Researcher: The target is a DNA-binding transcriptional regulator of the XRE family, from Eubacteriales.

Its sequence: MVARRLKELRTEHKLTQNDIAALLNISREAYCMYENQKRQLNYESLCILADYYHVTLDYLFGRSDRSDLTGPLGSEEKLLLEYYRAMDQRGRENVMGMAKVEYQRGIKRRDFPGPVI

The starting minibinder, 78 residues long: MEEYEEALEIALELMEKYPDKDAEYYYRELREVYENYRKNKDGELGEMFRENFLEDVEEDLKELKKLKKELEEKEAEQ

Co-folded model of the target and the binder:
């Protein structure tokens, strides 16, 4: 599981086994063994790769899907979260209710992308 | 070896026709996986290195054929 996901991440990022071996300060041959399930990467190396690829260890171990949807947030999204975290419970419930209504409207309008600024 | 040579030919063709870093990546990958196999084929884990080479070549050839088709389609749409 880990070996397969490591290979998928590497090829998606257009990196060779030499590139990753250099990142981990090991030989190409050693990294090839890890990707071919002959040896297991130690915890420190796994954390380095998880950080490098911006994925969780749970993803690498196959305990979650690769659907980490939290990419970098835009400025407006960050501000929205700041407002949300500052609200009391009633305010958060109102905002979530409104967001759900507007989300439902959006999925019913296939040809209406919201304004983007 | 035949798949390896075919994959290299496609990668070189795409590098010449298109300024595309993905084709350059596949050229690098193919050269590196072949060198790793050649260096280690007679050693203790030679079977593993041979299998890695064959699998990577097969996968890279498949991806290069897809890349070539995609790039040719984009060119035709211009």
């Amino acid at each position: 599981m880990v070996a397969r996901r490591l290979k998928e991440l590497r090829t998606e990022h257009k990196l060779t086994q030499n590139d990753i071996a250099a990142l981990l300060n090991i030989s190409r041959e050693a990294y090839c063994m890890y990707e071919n399930q002959k040896r297991q990467l130690n915890y420190e190396s796994l954390c380095i790769l998880a950080d490098y690829y911006h994925v969780t260890l749970d993803y690498l171990f196959g305990r979650s899907d690769r659907s980490d949807l939290t990419g970098p947030l835009g400025s407006e999204e960050k501000l929205l979260l700041e407002y949300y975290r500052a609200m009391d419970q009633r305010g958060r419930e109102n905002v979530m209710g409104m967001a759900k209504v507007e989300y439902q409207r959006g999925i019913k309008r296939r040809d209406f992308p919201g304004p983007v600024i | 070896m035949e798949e390896y040579e075919e994959a290299l030919e496609i990668a070189l063709e795409l590098m010449e026709k298109y300024p595309d870093k993905d084709a350059e990546y596949y050229y690098r990958e193919l050269r590196e996986v072949y060198e790793n196999y050649r260096k280690n084929k007679d050693g203790e884990l030679g079977e593993m290195f041979r299998e890695n080479f064959l699998e990577d070549v097969e996968e890279d050839l498949k991806e290069l054929k897809k890349l070539k088709k995609e790039l040719e389609e984009k060119e035709a749409e211009q």

Where is the site?

Modeller: It spans several target helices and their adjoining loops. The binder's second helix faces target Lys14 to Asp19, along with Arg10, Arg28 and Glu29. Its third helix covers target Cys32, Met33 and Asn36 and reaches Lys7. These structures and all effects on binding are computed, so they are plausible guesses rather than measurements.

Researcher: What does the first trial, Val33→Ser in the binder, do?

Modeller: It is predicted to be helpful and becomes the running best. Val33, on the binder's second helix, has no stable target contact, while serine just brushes target Arg28. A small polar group may suit that charged neighbour better than a branched hydrocarbon.

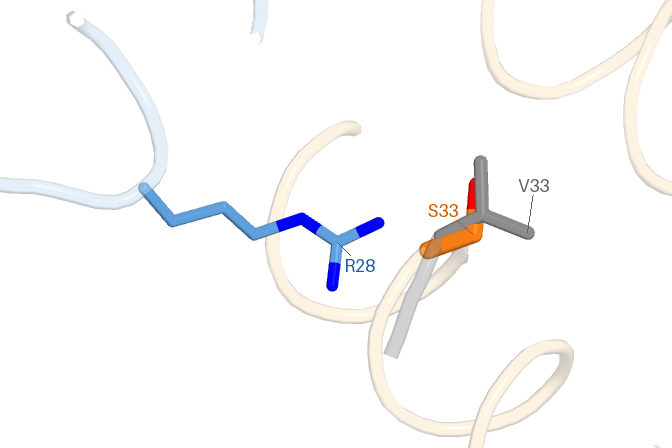
Binder Val33→Ser beside target Arg28, with the old side chain gray, the new one orange and the target blue. In every panel, a dashed line is a polar contact in that particular model; the text counts only contacts that most of the models share.

Researcher: And Leu45→Phe?

Modeller: This substitution is predicted to be harmless, but it offers no gain, so leucine stays. From a binder loop, either side chain rests against target Met33, suggesting that both supply adequate hydrophobic contact.

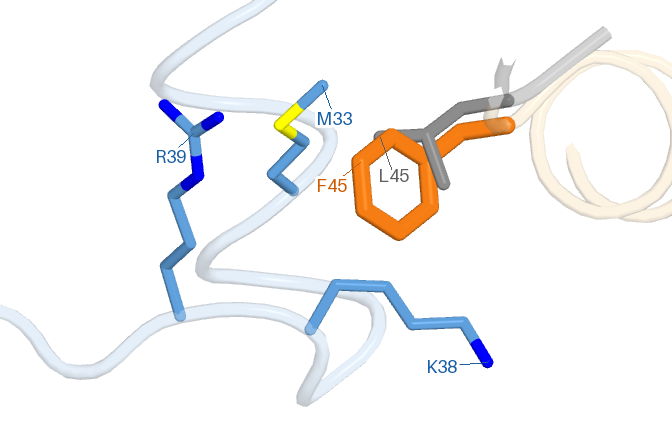
Binder Leu45→Phe with target Met33, Lys38 and Arg39.

Researcher: What about Leu12→Arg with Ser33→Asn?

Modeller: The pair is predicted to be harmful and is dropped. Binder position 12, in the first helix, makes no lasting target contact either way. Asn33 gains a hydrogen bond to target Arg28, but binder Glu32 trades its salt bridge with that arginine for a backbone hydrogen bond. A new bond may thus come at the cost of a more useful one nearby.

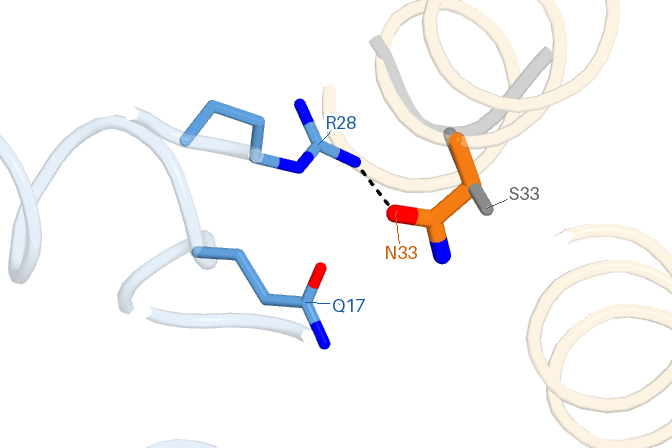
Binder Ser33→Asn with target Gln17 and Arg28.

Researcher: How do Asn36→Ser and Asn52→Asp fare?

Modeller: Together they are predicted to be helpful, and both join Ser33 in the running best. On the binder's second helix, Ser36 lies against target Arg28, as asparagine does. On the third, Asp52 keeps the hydrogen bonds to target Gln17 and Asn36 and the contact with Cys32, and adds packing against target Asn36. Its carboxylate may accept hydrogen bonds well enough to offset the like charge of target Glu35 nearby, but neither substitution can be credited alone.

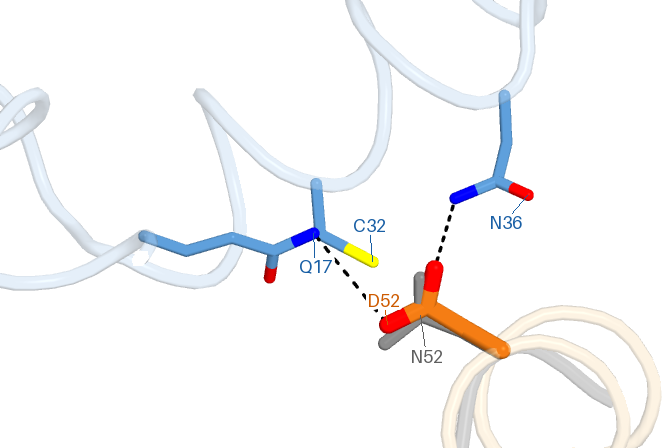
Binder Asn52→Asp with target Gln17, Cys32 and Asn36.

Researcher: What follows from Glu32→Tyr with Asp52→Val?

Modeller: That is predicted to be very harmful, and neither is kept. On the binder's second helix, Tyr32 touches target Thr16, Asn18 and Arg28 but lacks glutamate's hydrogen bonds and salt bridge. Binder Val52 retains only the contact with target Cys32. Binder Ser36 gains a hydrogen bond to target Arg28, while binder Asn40 loses its own to target Glu29. Packing seems a poor replacement for these polar bonds.

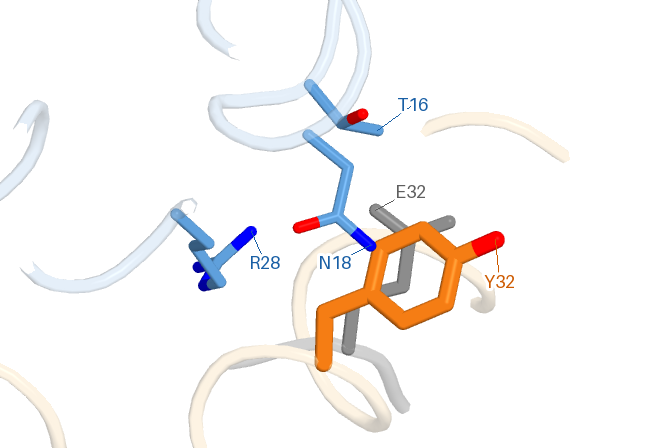
Binder Glu32→Tyr with target Thr16, Asn18 and Arg28.

Researcher: And Ser36→Asp with Asp52→Leu?

Modeller: These are predicted to be severely harmful and are discarded. The binder has no reliable placement, so its new contacts are unknown. Leucine's side chain cannot reproduce aspartate's hydrogen bonds to target Gln17 and Asn36, which may contribute.

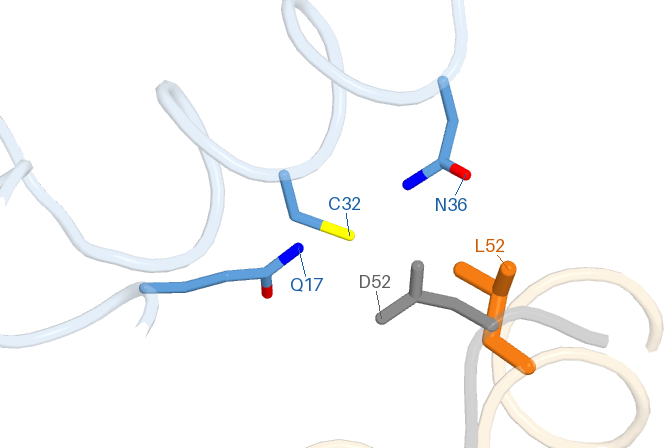
Binder Asp52→Leu with target Gln17, Cys32 and Asn36.

Researcher: What happens with Ser36→Tyr and Asp56→Glu?

Modeller: The combination is predicted to be harmful, so the running best stands. Binder Tyr36 reaches target Glu29 as well as Arg28, and Glu56, on the binder's third helix, forms salt bridges with target Arg10 as well as Lys7. However, binder Arg28 loses contact with target Thr16, and binder Glu32 loses its hydrogen bond to target Asn18. The larger side chains may nudge the second helix out of place.

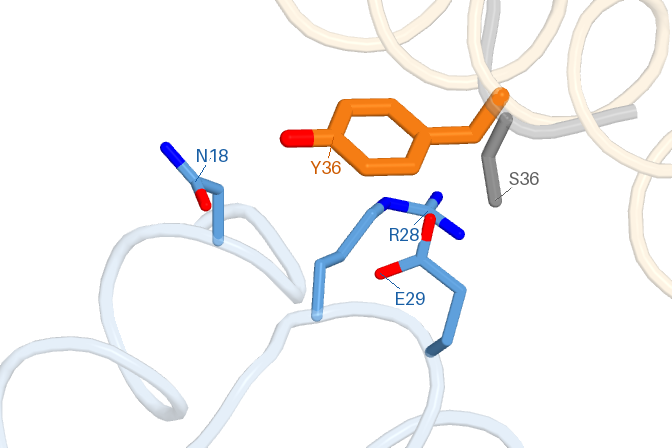
Binder Ser36→Tyr with target Asn18, Arg28 and Glu29.

Researcher: What about Phe49→Tyr with Glu59→Ile?

Modeller: This third-helix pair is predicted to be harmful and is set aside. Tyr49 preserves the packing against target Glu29 and Cys32 and adds a hydrogen bond to that glutamate's backbone. Ile59 only grazes target Lys7, giving up a salt bridge, and the bridge from binder Glu32 to target Arg28 also goes. The lost charge pairs plausibly outweigh the added bond.

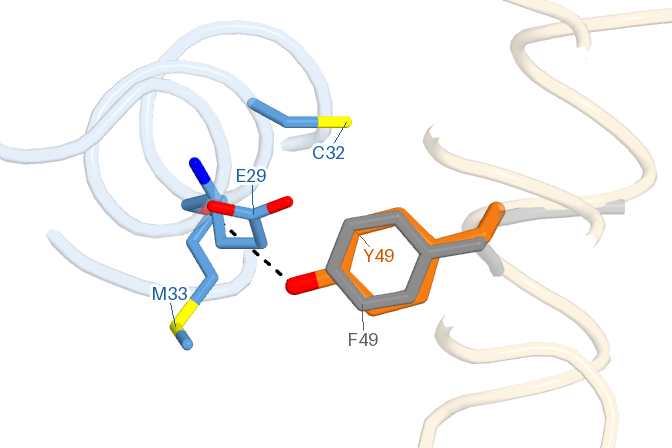
Binder Phe49→Tyr with target Glu29, Cys32 and Met33.

Researcher: And Tyr25→Asn with Glu55→Pro?

Modeller: They are predicted to be highly harmful and are not adopted. In the running best, Tyr25 on the second helix covers target Lys14, Leu15 and Thr16, while Glu55 on the third pairs with target Lys7. The variant cannot be placed with confidence. Losing the ring could be responsible, as could putting proline in a helix, where it interrupts backbone hydrogen bonding.

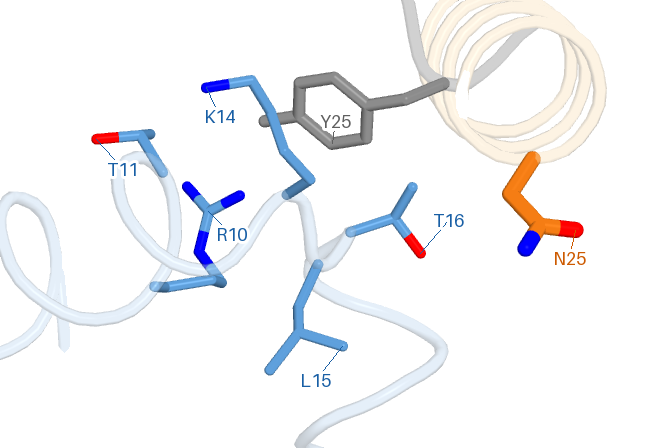
Binder Tyr25→Asn, overlaid on the earlier design's pose, with target Lys14, Leu15 and Thr16.

Researcher: How do Ser33→Trp and Glu59→Trp do?

Modeller: Predicted to be very harmful, they are rejected. Ser33 sits at the edge of target Arg28 and Glu59 pairs with target Lys7, but the tryptophan variant has no trustworthy arrangement to compare. Crowding and lost charge are possible causes.

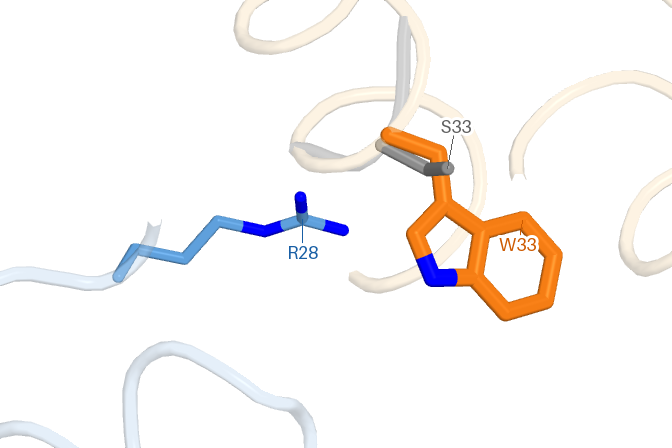
Binder Ser33→Trp with target Arg28.

Researcher: What of Ser36→Glu with Asp52→Tyr?

Modeller: This too is predicted to be severely harmful, and the running best is unchanged. Where the binder sits becomes uncertain, so contacts cannot settle the cause. A bulky ring may not fit where aspartate bonds to target Gln17 and Asn36.

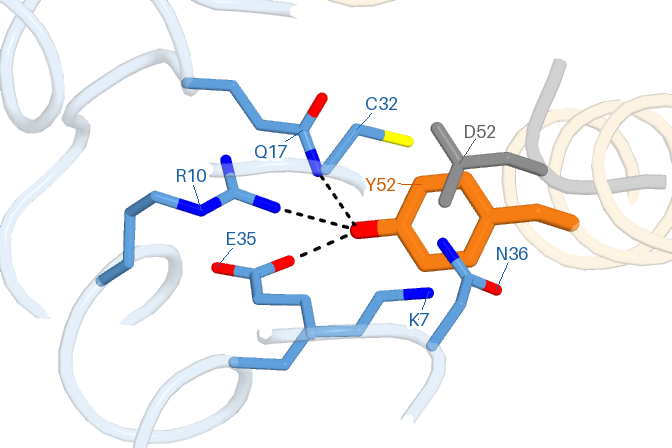
Binder Asp52→Tyr with target Gln17, Cys32, Glu35 and Asn36.

Researcher: And Glu55→Asp with Glu59→Gln?

Modeller: The change is predicted to be harmless, though without benefit, so the glutamates remain. Their salt bridges to target Lys7 fade to glancing contacts, with Gln59 also brushing target Thr11. These bridges therefore look dispensable here, which suggests that losing the one from Glu59 does not by itself explain the earlier setbacks.

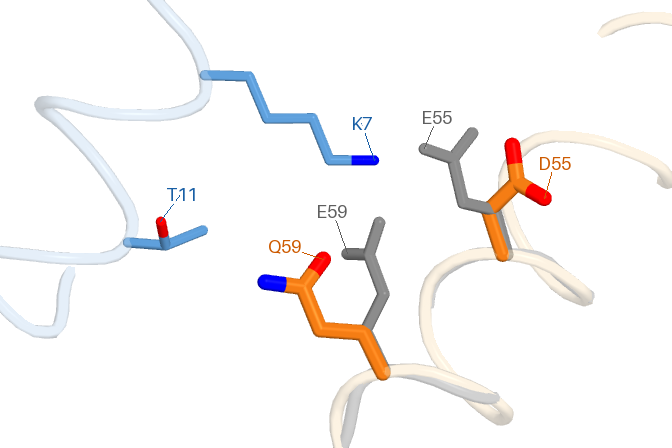
Binder Glu55→Asp and Glu59→Gln with target Lys7 and Thr11.

Researcher: What do Met48→Arg and Phe49→Gln do?

Modeller: They are predicted to be very harmful and go no further. On the binder's third helix, Met48 lies across target Cys32, Met33, Asn36 and Lys38, and Phe49 meets target Glu29 and Cys32. The polar replacements yield no dependable placement, possibly because this patch needs hydrophobic cover.

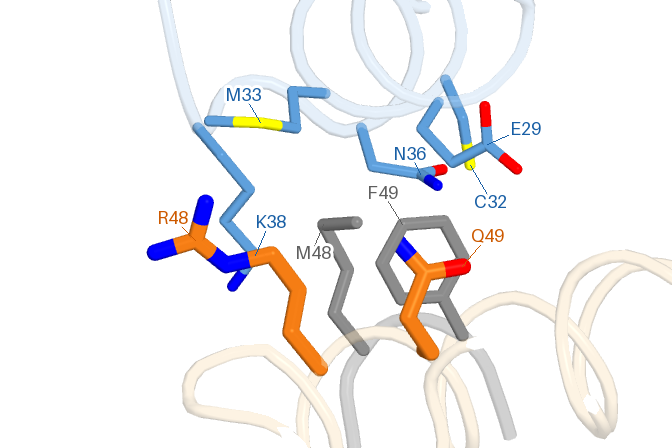
Binder Met48→Arg and Phe49→Gln with target Glu29, Cys32, Met33, Asn36 and Lys38.

Researcher: What about Glu32→Leu alone?

Modeller: It is predicted to be harmful, so glutamate stays. Leucine still touches target Thr16 and Asn18, but cannot hydrogen-bond to them or form the salt bridge with target Arg28. Binder Ser36 also loses contact with that arginine. As a lone substitution, this points more directly to the value of the carboxylate.

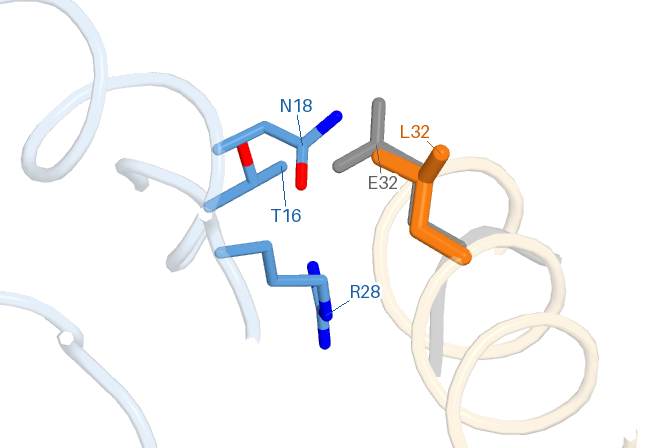
Binder Glu32→Leu with target Thr16, Asn18 and Arg28.

Researcher: And Lys21→Pro with Glu29→Asp?

Modeller: This second-helix pair is predicted to be helpful, and both enter the running best. Binder position 21 has no persistent target contact before or after. Position 29 exchanges a salt bridge with target Arg10 for packing against target Thr16, and binder Asp56 loses its bridge to target Lys7. The contacts do not readily explain the gain. Proline may stabilize the start of the helix, where it is often well tolerated, but its effect is not isolated.

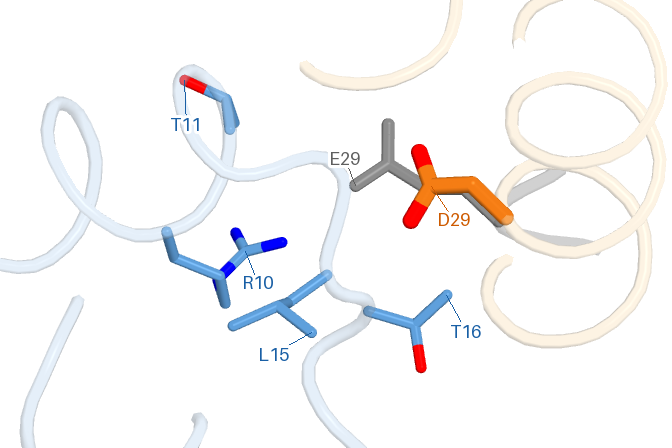
Binder Glu29→Asp with target Arg10, Thr11, Leu15 and Thr16.

Researcher: How does Glu9→Lys with Glu32→Asn turn out?

Modeller: It is predicted to be harmful, and neither carries forward. Position 9, in the binder's first helix, has no regular target contact in either form. Asn32 makes only a backbone hydrogen bond to target Arg28, losing the salt bridge and the bonds to target Thr16 and Asn18. Asparagine is polar, but probably lacks the necessary reach and charge.

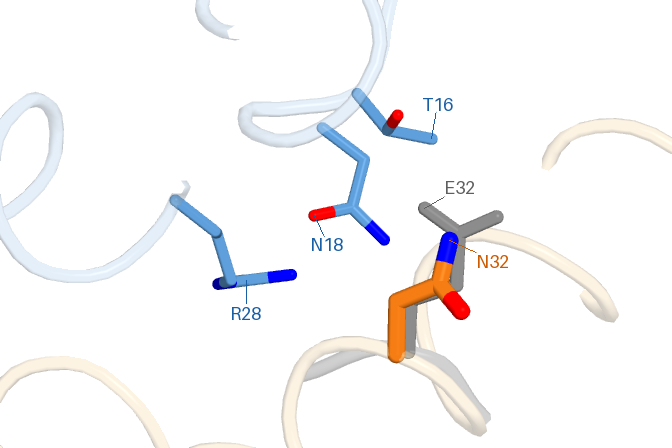
Binder Glu32→Asn with target Thr16, Asn18 and Arg28.

Researcher: What does Leu45→Phe do in the present running best?

Modeller: Again it is predicted to be harmless, with no advantage, and leucine is retained. Both residues sit against target Met33, and the ring finds no additional partner.

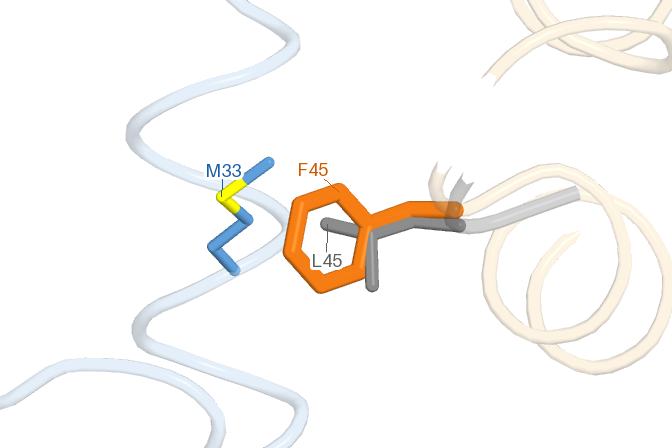
Binder Leu45→Phe with target Met33.

Researcher: And Ser36→Val?

Modeller: Valine is predicted to be harmful, so serine remains. Either touches target Arg28, but with valine, binder Met48 loses contact with target Cys32. A branched, nonpolar side chain here may alter how the helices settle on the target.

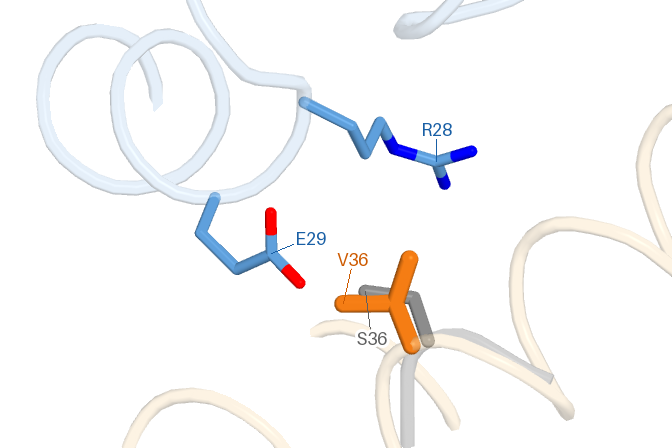
Binder Ser36→Val with target Arg28 and Glu29.

Researcher: Which design is best overall?

Modeller: The one carrying Lys21→Pro, Glu29→Asp, Val33→Ser, Asn36→Ser and Asn52→Asp, which is predicted to be far better than the start.

Its sequence: MEEYEEALEIALELMEKYPDPDAEYYYRDLRESYESYRKNKDGELGEMFREDFLEDVEEDLKELKKLKKELEEKEAEQ

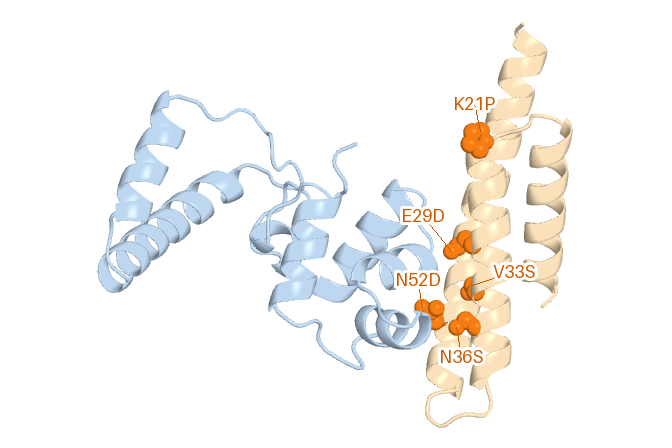
The whole final complex, with the target pale blue, the binder pale orange and side chains that differ from the start as orange spheres.

Researcher: What does this target want from a binder?

Modeller: The predictions favor well-placed carboxylates beside hydrophobic packing. Binder position 32 is best served by glutamate, bonding to target Thr16, Asn18 and Arg28. Serine is preferred at binder positions 33 and 36, beside that arginine.

On evidence from paired substitutions, they also favor binder Asp52 against target Gln17 and Asn36, binder Met48 and Phe49 around target Cys32, and binder Tyr25 over the target loop from Lys14 to Thr16. Binder Pro21 and Asp29 are favored together. Position 45 accepts leucine or phenylalanine, and the salt bridges to target Lys7 appear less important.

In the binder, the predictions argue against bulky or branched residues at 33 and 36, removing the carboxylate at 32 or 52, polar replacements at 48 and 49, and probably proline within the third helix. They also warn against adding contacts at the expense of the bonds made by binder Glu32.